# Mutating a minibinder against a DUF86 domain-containing protein

The target is a DUF86 domain-containing protein from a Candidatus Lokiarchaeota archaeon.

Target sequence: MEQRKRTYKIYIDNAISDLVNVLKSAQRTNKVFCRSEFFSRPEETASIEISMRLETILEEIIKSKNKLLTLDEDDLATLDVALNLYRIKLFHNYSENIDANILMRLYRVHLEIRYHLMDPKYKTMIPP

Starting binder sequence: MSRKELKLRYFRAVYRFLRSRLDRVRDSSGERARRIRRELRVVMDSIRFVIRNLIGFREERER

Predicted complex (target, then binder):
């Protein structure tokens, strides 16, 4: 248990295509980070591994059966960041008529991710 | 460099990037600017959480 990564199941329901867009956007955003003054050679090297993880998660979303996605804690955290960044893009560059149903589908998935990332002692106060 | 150390460097750099973006809108007025600042802080808090887990600040780390 402590020596192997724990995994978590996320019910993604009808949010598959929305999550695909989130992960593709995260890949583009990662390239923006890499061109910034805050990234040097070690950070660029790290970005390659992050990009590979994003692609792996994307493949798992596309392959998902029974609308379940299985992720470890590191991938949950990566997806949490990707979802938050996507929300900023939607609000900041509001040039499209964004379907409220898209926001609600992503929010539900995001809440489930946040629940699994919550400190275990607080989970007894908020059941799954 | 270890895989853990690489992830740490990545997320620290992302944090700095987002901090720089937050500074650009620090003094902006209006509802849009307030929302963007709020959303940037949410992402930055999420990244701080990731960083803390990578360096094991949690009380019960691997006990």
């Amino acid at each position: 248990m402590e020596q192997r990564k724990r995994t978590y199941k996320i019910y993604i329901d009808n949010a598959i295509s929305d999550l695909v867009n989130v992960l593709k956007s995260a890949q583009r955003t990662n390239k923006v980070f890499c061109r910034s003054e805050f990234f040097s050679r070690p950070e660029e090297t790290a970005s390659i591994e992050i990009s590979m993880r994003l692609e792996t998660i994307l493949e798992e979303i596309i392959k998902s059966k029974n609308k379940l996605l299985t992720l470890d804690e590191d991938d949950l955290a990566t997806l949490d960041v990707a979802l938050n960044l996507y929300r900023i893009k939607l609000f900041h560059n509001y040039s499209e008529n964004i379907d409220a149903n898209i926001l609600m589908r992503l929010y539900r998935v995001h809440l489930e991710i946040r629940y699994h990332l919550m400190d275990p002692k607080y989970k007894t106060m908020i059941p799954p | 460099m270890s895989r853990k150390e690489l992830k740490l460097r990545y997320f620290r750099a992302v944090y700095r990037f987002l901090r720089s973006r937050l500074d650009r809108v620090r003094d902006s007025s209006g509802e849009r600017a307030r929302r963007i600042r709020r959303e940037l802080r949410v992402v930055m808090d999420s990244i701080r959480f990731v960083i803390r887990n990578l360096i094991g600040f949690r009380e019960e780390r691997e006990r």

All structures and binding outcomes here are predicted by computation, and none has been measured.

## The first helix and the binder's C-terminal end

Trial 1 makes R3K/F11S/F17L/V50I. Binder Arg3 forms a salt bridge with target Glu49, Phe11 grazes target Ile50, Thr78 and Val81, Phe17 rests on target Val32, Phe33, Ser36 and Phe38, and Val50 meets target Ala77. Predicted affinity decreases sharply, so the starting design remains the incumbent. The variant has no reliable pose to explain why, though removing two aromatic rings may cost too much nonpolar surface.

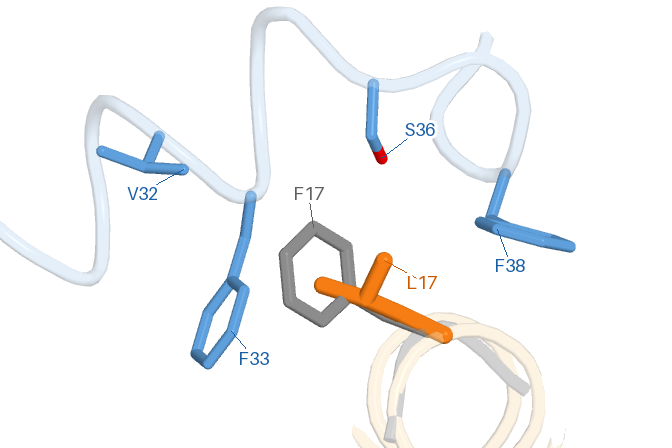
F17L laid onto the earlier pose near target Val32, Phe33, Ser36 and Phe38, with the old side chain gray, the new one orange and target residues blue. The close-ups each come from a single predicted structure, whose polar contacts are dashed; the description keeps to bonds found in a majority of the models.

Trial 2, F57R/R63Q, changes two residues near the binder's C-terminus, neither in lasting contact with the target. The variant is a better predicted binder and becomes the incumbent. Arg57 forms a salt bridge with target Glu73 while Gln63 stays free, making the new charge pair the likelier contributor.

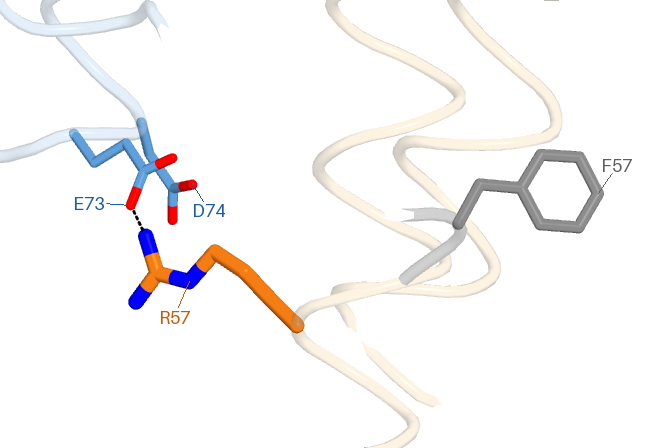
F57R near target Glu73 and Asp74, with the old binder laid onto the new pose.

Trial 3 is R52L/R57K, replacing the uninvolved binder Arg52 and the arginine paired with target Glu73. Computed binding is essentially unchanged, and the incumbent stays. Neither new residue holds a contact, and binder Phe49 and Val50 leave target Leu117 and Ala77. Losing the salt bridge at no evident cost suggests that it does not fully explain the previous gain.

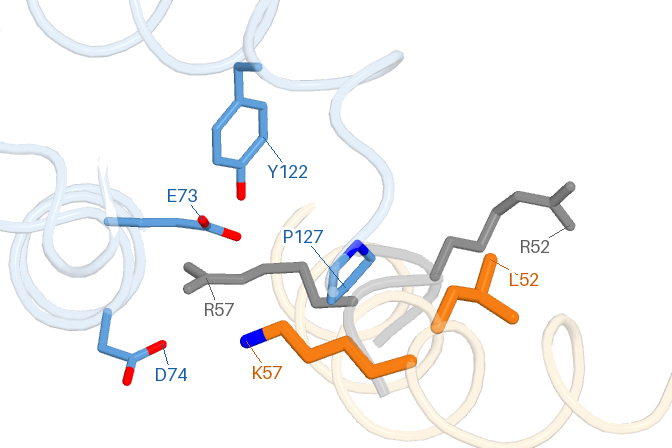
R57K and R52L with target Glu73, Asp74, Tyr122 and Pro127.

## Around target Phe33 and Phe38

Trial 4, F17I/R61S, alters the binder ring lying against target Phe33 and Phe38, plus an arginine with no steady partner. It scores level with the incumbent and is not kept. Ile17 trades target Val32 for Phe39 and retains the other neighbours, so this patch apparently accepts a branched aliphatic side chain in place of a ring.

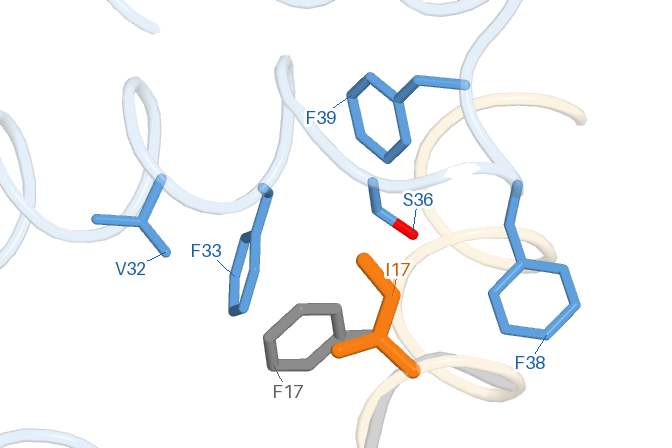
F17I among target Val32, Phe33, Ser36, Phe38 and Phe39.

Trial 5 combines K4F/F17V/E39Q/I51E. Binder Lys4 and Ile51 lack steady partners, Phe17 sits on the aromatic patch, and Glu39 pairs with target Arg87 while touching Ile88 and Phe91. The variant outperforms the incumbent in silico, and all four mutations carry forward.

The pose shifts. Phe4 lies against target Glu73 and Ala77, Val17 keeps target Phe33 and Phe38, and Gln39 exchanges the salt bridge for a hydrogen bond to the backbone of target Ile88. Glu51 stays free. The added packing and backbone bond may both help, but their effects cannot be separated.

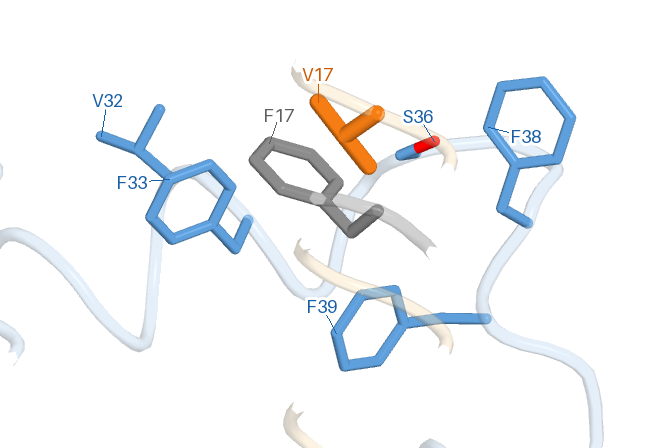
F17V beside target Val32, Phe33, Ser36, Phe38 and Phe39.

## The middle of the first helix and its neighbours

Trial 6 makes R9Y/F11M/G56K/R57Y. Binder Arg9 and Arg57 pair with target Glu43 and Glu73, Phe11 now rests on target Val81 and Asn84, and Gly56 skims target Asp119. Computed binding goes down steeply, and the set is dropped. No dependable pose emerges. Phe11 has now been replaced in two large losses, which hints that its ring matters.

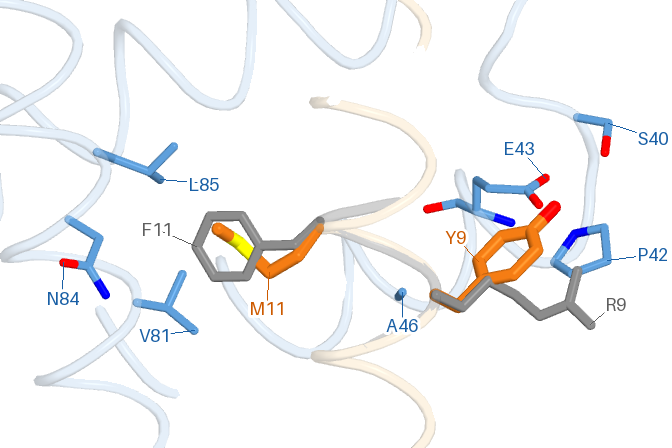
R9Y and F11M laid onto the earlier pose, near target Pro42, Glu43, Val81, Asn84 and Leu85.

Trial 7 is K7G/R16Y/L18I/N53G. Binder Lys7 pairs with target Asp74 and runs along Ala77, Thr78 and Val81. Binder Arg16 touches target Phe38, Leu18 touches target Phe33, and Asn53 bonds to the backbone of target Asp119. This is a poorer predicted binder and is set aside. Tyr16 and Ile18 keep their neighbours, but the glycines make little or no contact. Lost interactions and glycine's tendency to loosen helices are both plausible causes.

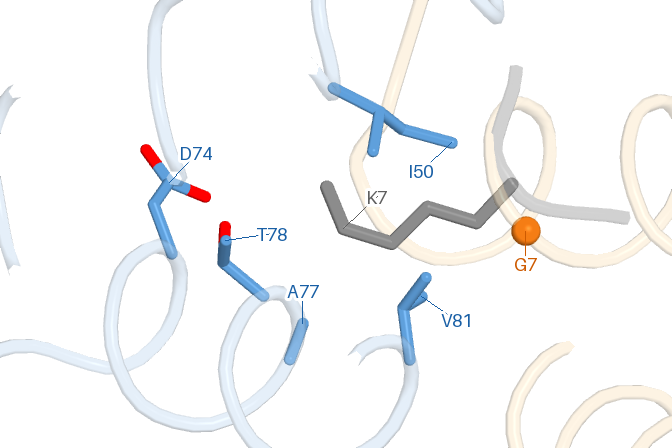
K7G opposite target Ile50, Asp74, Ala77, Thr78 and Val81.

Trial 8 introduces Y10L/S20M/V42L/R58K. Binder Tyr10 hydrogen-bonds to target Asn30 amid Phe39, Ser47, Ile50 and Leu85. Binder Ser20 meets target Phe38, Val42 meets target Asn84, Arg87, Ile88 and Phe91, and binder Arg58 is free. The variant scores far below the incumbent, which stays. Met20 and Leu42 retain their partners, whereas Leu10 loses target Asn30 and Leu85. Leucine lacks tyrosine's reach and hydroxyl, which probably contributes.

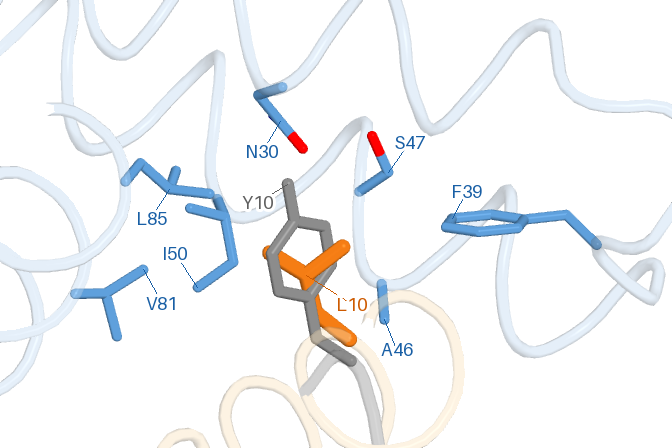
Y10L among target Asn30, Phe39, Ser47, Ile50 and Leu85.

Trial 9 makes L6I/K7R/V42N/F49Y. Binder Leu6 touches target Ala46, Lys7 pairs with target Asp74, Val42 sits by target Ile88 and Phe91, and Phe49 lies on target Arg114 and Leu117. Predicted affinity decreases greatly, and nothing is kept. Without a trustworthy pose the cause is open, although a polar asparagine seems ill suited to the largely nonpolar surroundings of position 42.

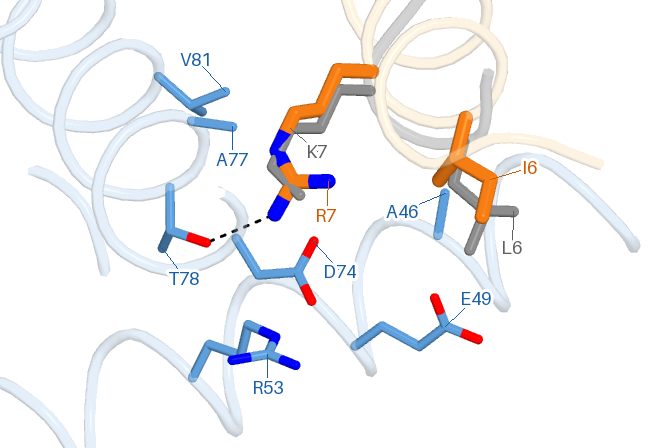
K7R and L6I with target Ala46, Glu49, Asp74, Ala77 and Val81.

## The ends of the helices, near target Asp74 and Met118

Trial 10 combines R3I/V50G/R52E/G56L. Binder Arg3 bridges to target Glu49 and Asp74 but sits near the like-charged target Arg53. Binder Val50 has no steady partner, Arg52 touches target Tyr122, and Gly56 brushes target Asp119. Computed binding goes up, and this variant becomes the incumbent.

Ile3 nestles against target Arg53, Asp74 and Ala77, and Leu56 covers target Met118, Asp119 and Tyr122. Binder Gly50 and Glu52 make little or no contact, while Lys7 switches its salt bridge to target Asp80. Relief of charge repulsion and new packing at both sites probably outweigh the lost charge pairs.

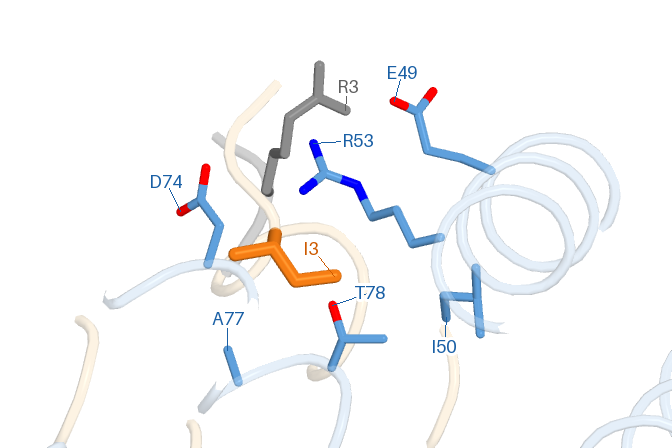
R3I beside target Glu49, Arg53, Asp74 and Ala77.

Trial 11 is F4K/F11T. Binder Phe4 contacts target Glu73, Ala77 and Leu117, and Phe11 contacts target Val81, Asn84 and Leu85. The pair underperforms in silico and is dropped. Lys4 gains a salt bridge to target Glu73 but loses the nonpolar neighbours, and Thr11 holds no contact. The charge pair apparently cannot replace what the rings bury together.

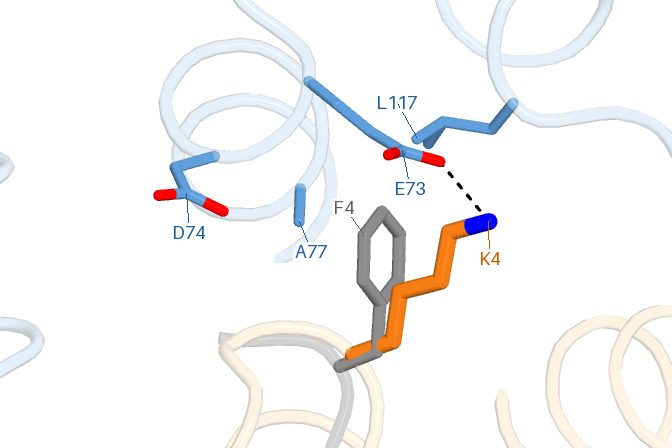
F4K near target Glu73, Asp74, Ala77 and Leu117.

Trial 12 makes I3W/Q39S/F49E/L56Y. Binder Ile3 and Leu56 sit as in trial 10, Gln39 meets target Ile88 and Phe91, and Phe49 spans target Asp80, Arg114, Leu117 and Met118. The result is a much poorer predicted binder, so the incumbent stands.

Trp3 touches more of the target, but Ser39 loses target Phe91, Tyr56 leaves target Met118 and Tyr122, and Glu49 keeps only target Arg114. Thinner packing along the second helix, with a new negative charge near target Asp80, may be responsible. The tryptophan could also be too bulky.

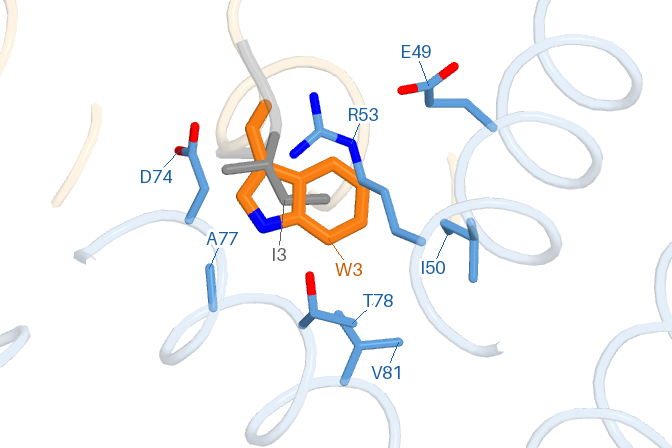
I3W among target Glu49, Ile50, Arg53, Asp74, Ala77 and Thr78.

Trial 13, I3K/S20I, changes the binder residue against target Arg53, Asp74 and Ala77, along with the serine against target Phe38. Predicted affinity decreases, and neither mutation is kept. Ile20 retains its neighbour, while Lys3 touches only target Asp74 and binder Lys7 swings back to that aspartate. Reduced packing and a positive charge returned near target Arg53 are the likely costs.

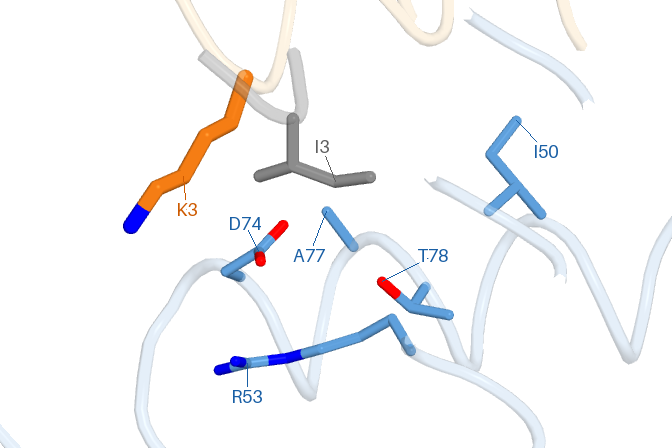
I3K with target Ile50, Arg53, Asp74, Ala77 and Thr78.

## The aromatic contacts and the target's C-terminal stretch

Trial 14 introduces Y10R/F11V/R21E/F49W. Binder Tyr10 bonds to target Asn30, Phe11 covers target Val81 and Leu85, Arg21 grazes target Val32 and Phe33, and Phe49 lies by target Leu117 and Met118. The variant underperforms heavily in silico and is discarded. It cannot be placed reliably on the target, perhaps because so much aromatic packing changes at once.

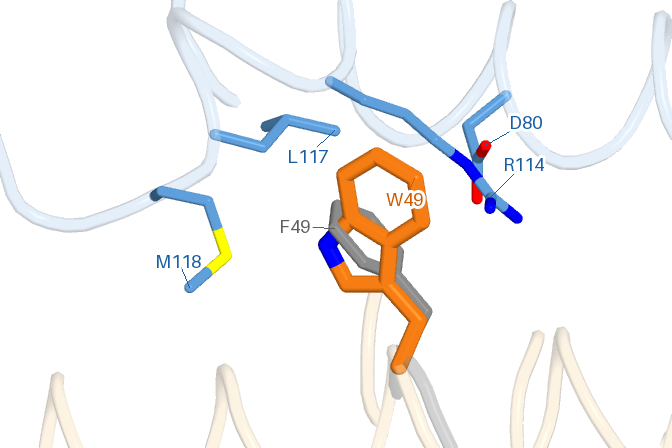
F49W laid onto the earlier pose, near target Asp80, Arg114, Leu117 and Met118.

Trial 15 is R9F/V14I/S20K/E60W. Binder Arg9 touches target Pro42 and Glu43, Val14 touches target Phe33 and Phe39, Ser20 meets target Phe38, and Glu60 lies near the like-charged target Asp119. Computed binding holds about steady, and the incumbent stays. Trp60 spreads along the target's tail and bonds to the backbone of its Tyr122 and Met125, while binder Tyr10 and Ile14 lose target Phe39. These changes may cancel, or contact with the tail may be worth little.

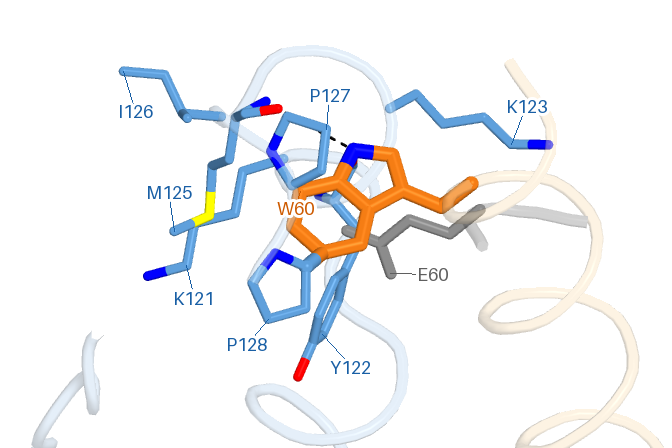
E60W with target Tyr122, Lys123, Met125, Ile126, Pro127 and Pro128.

Trial 16 makes R24L/F49Y. Binder Arg24 only skims target Phe38, while Phe49 rests on target Asp80, Arg114, Leu117 and Met118. Predicted affinity hardly moves, and the pair is not adopted. Leu24 is free, and Tyr49 keeps the ring's contacts while adding a hydrogen bond to the backbone of target Arg114. Tyrosine seems tolerated here, which points toward the other mutations in trial 9.

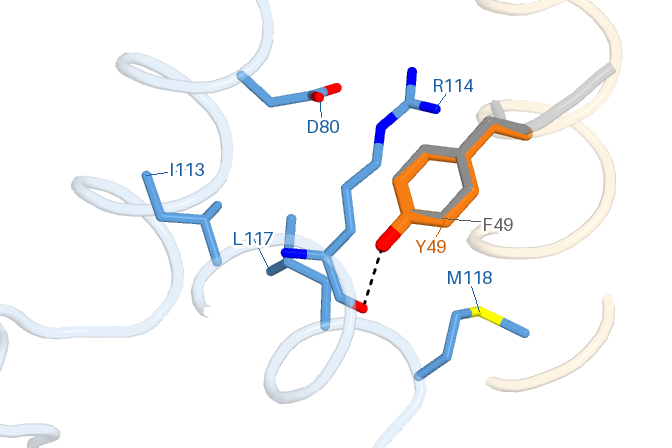
F49Y beside target Asp80, Ile113, Arg114, Leu117 and Met118.

## The pocket at target Asn30

Trial 17 combines Y10N/A13G/V17N/E52D. Binder Tyr10 occupies the pocket, Ala13 touches target Phe39 and Glu43, Val17 sits on the aromatic patch, and Glu52 brushes target Met118. The variant scores below the incumbent and is dropped. Asn10 bonds to target Asn30 and Ser47, and Asn17 to target Ser36, but both lose target Phe39. Gly13 makes only faint contact, and Asp52 meets target Met118. The new hydrogen bonds apparently do not repay the lost nonpolar packing.

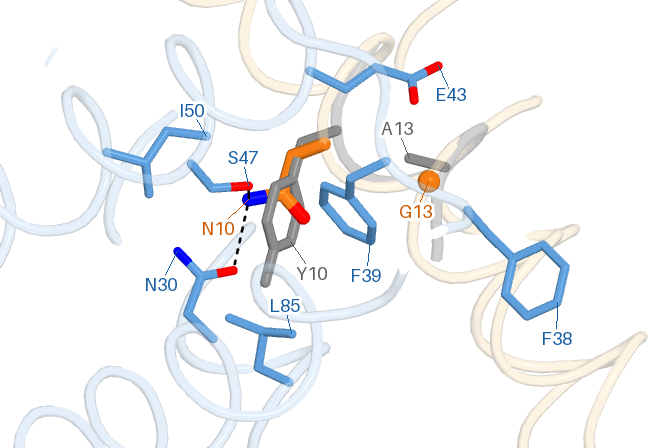
Y10N and A13G with target Asn30, Phe39, Glu43, Ser47, Ile50 and Leu85.

Trial 18 is F4Y/Y10Q/N53M/E60T. Binder Phe4 lies on target Glu73, Ala77 and Leu117, Tyr10 bonds to target Asn30, Asn53 grazes target Leu117 and Met118, and Glu60 neighbours target Asp119. Computed binding goes down, leaving the incumbent in place.

Tyr4 bonds to target Glu73 but leaves Leu117, binder Met53 settles onto target Leu117 and Met118, and Thr60 skims target Tyr122. Gln10 preserves the hydrogen bond yet loses target Phe39, Ser47 and Leu85, again suggesting that the bond needs the ring's packing alongside it.

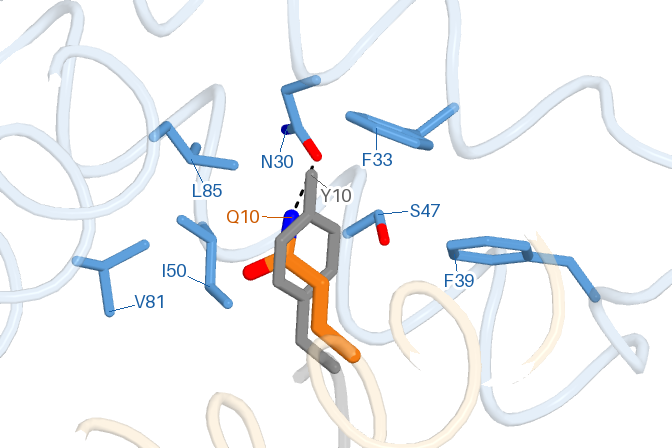
Y10Q among target Asn30, Phe39, Ser47, Ile50 and Leu85.

## The interface as a whole

The best design is the incumbent from trial 10, a far better predicted binder than the start, with a confidently modelled interface. It carries R3I/K4F/F17V/E39Q/V50G/I51E/R52E/G56L/F57R/R63Q.

Final binder sequence: MSIFELKLRYFRAVYRVLRSRLDRVRDSSGERARRIRRQLRVVMDSIRFGEENLILRREEREQ

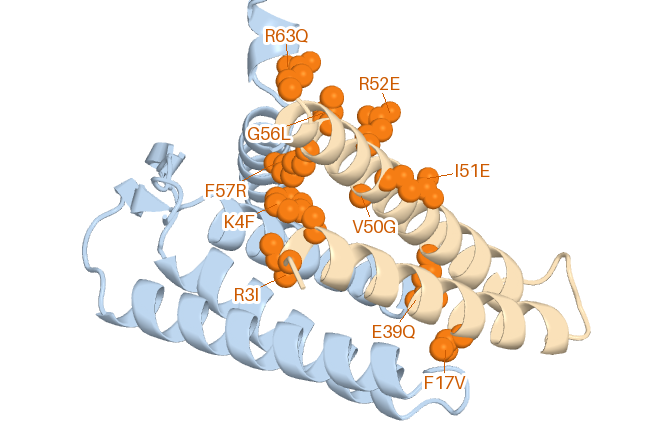
The final complex, with the target pale blue, the binder pale orange and side chains that differ from the start as orange spheres.

Because mutations come in groups, preferences at single positions are inferences. On the binder's first helix, the predictions favor Tyr10, which combines packing with a hydrogen bond to target Asn30, and Phe11 against target Val81 and Leu85. Every variant replacing either fares worse. They also favor a medium-sized nonpolar residue at position 3, phenylalanine at 4, lysine at 7 within reach of target Asp74 or Asp80, and a nonpolar residue at 17, where valine suffices.

On the second helix, they favor Gln39 and Val42 against target Ile88 and Phe91, phenylalanine or tyrosine at 49, and leucine at 56 against target Met118 and Tyr122. Binder Asp45 pairs with target Arg87 and Arg114 but is untested, and Arg57 pairs with target Glu73, though that bridge appears dispensable.

The predictions disfavor positive charge at position 3, glycine in place of contacting side chains, and polar residues in place of packed nonpolar ones. Extra contacts at the edge do not by themselves raise predicted affinity, and the favored designs add packing while leaving the central aromatic residues intact.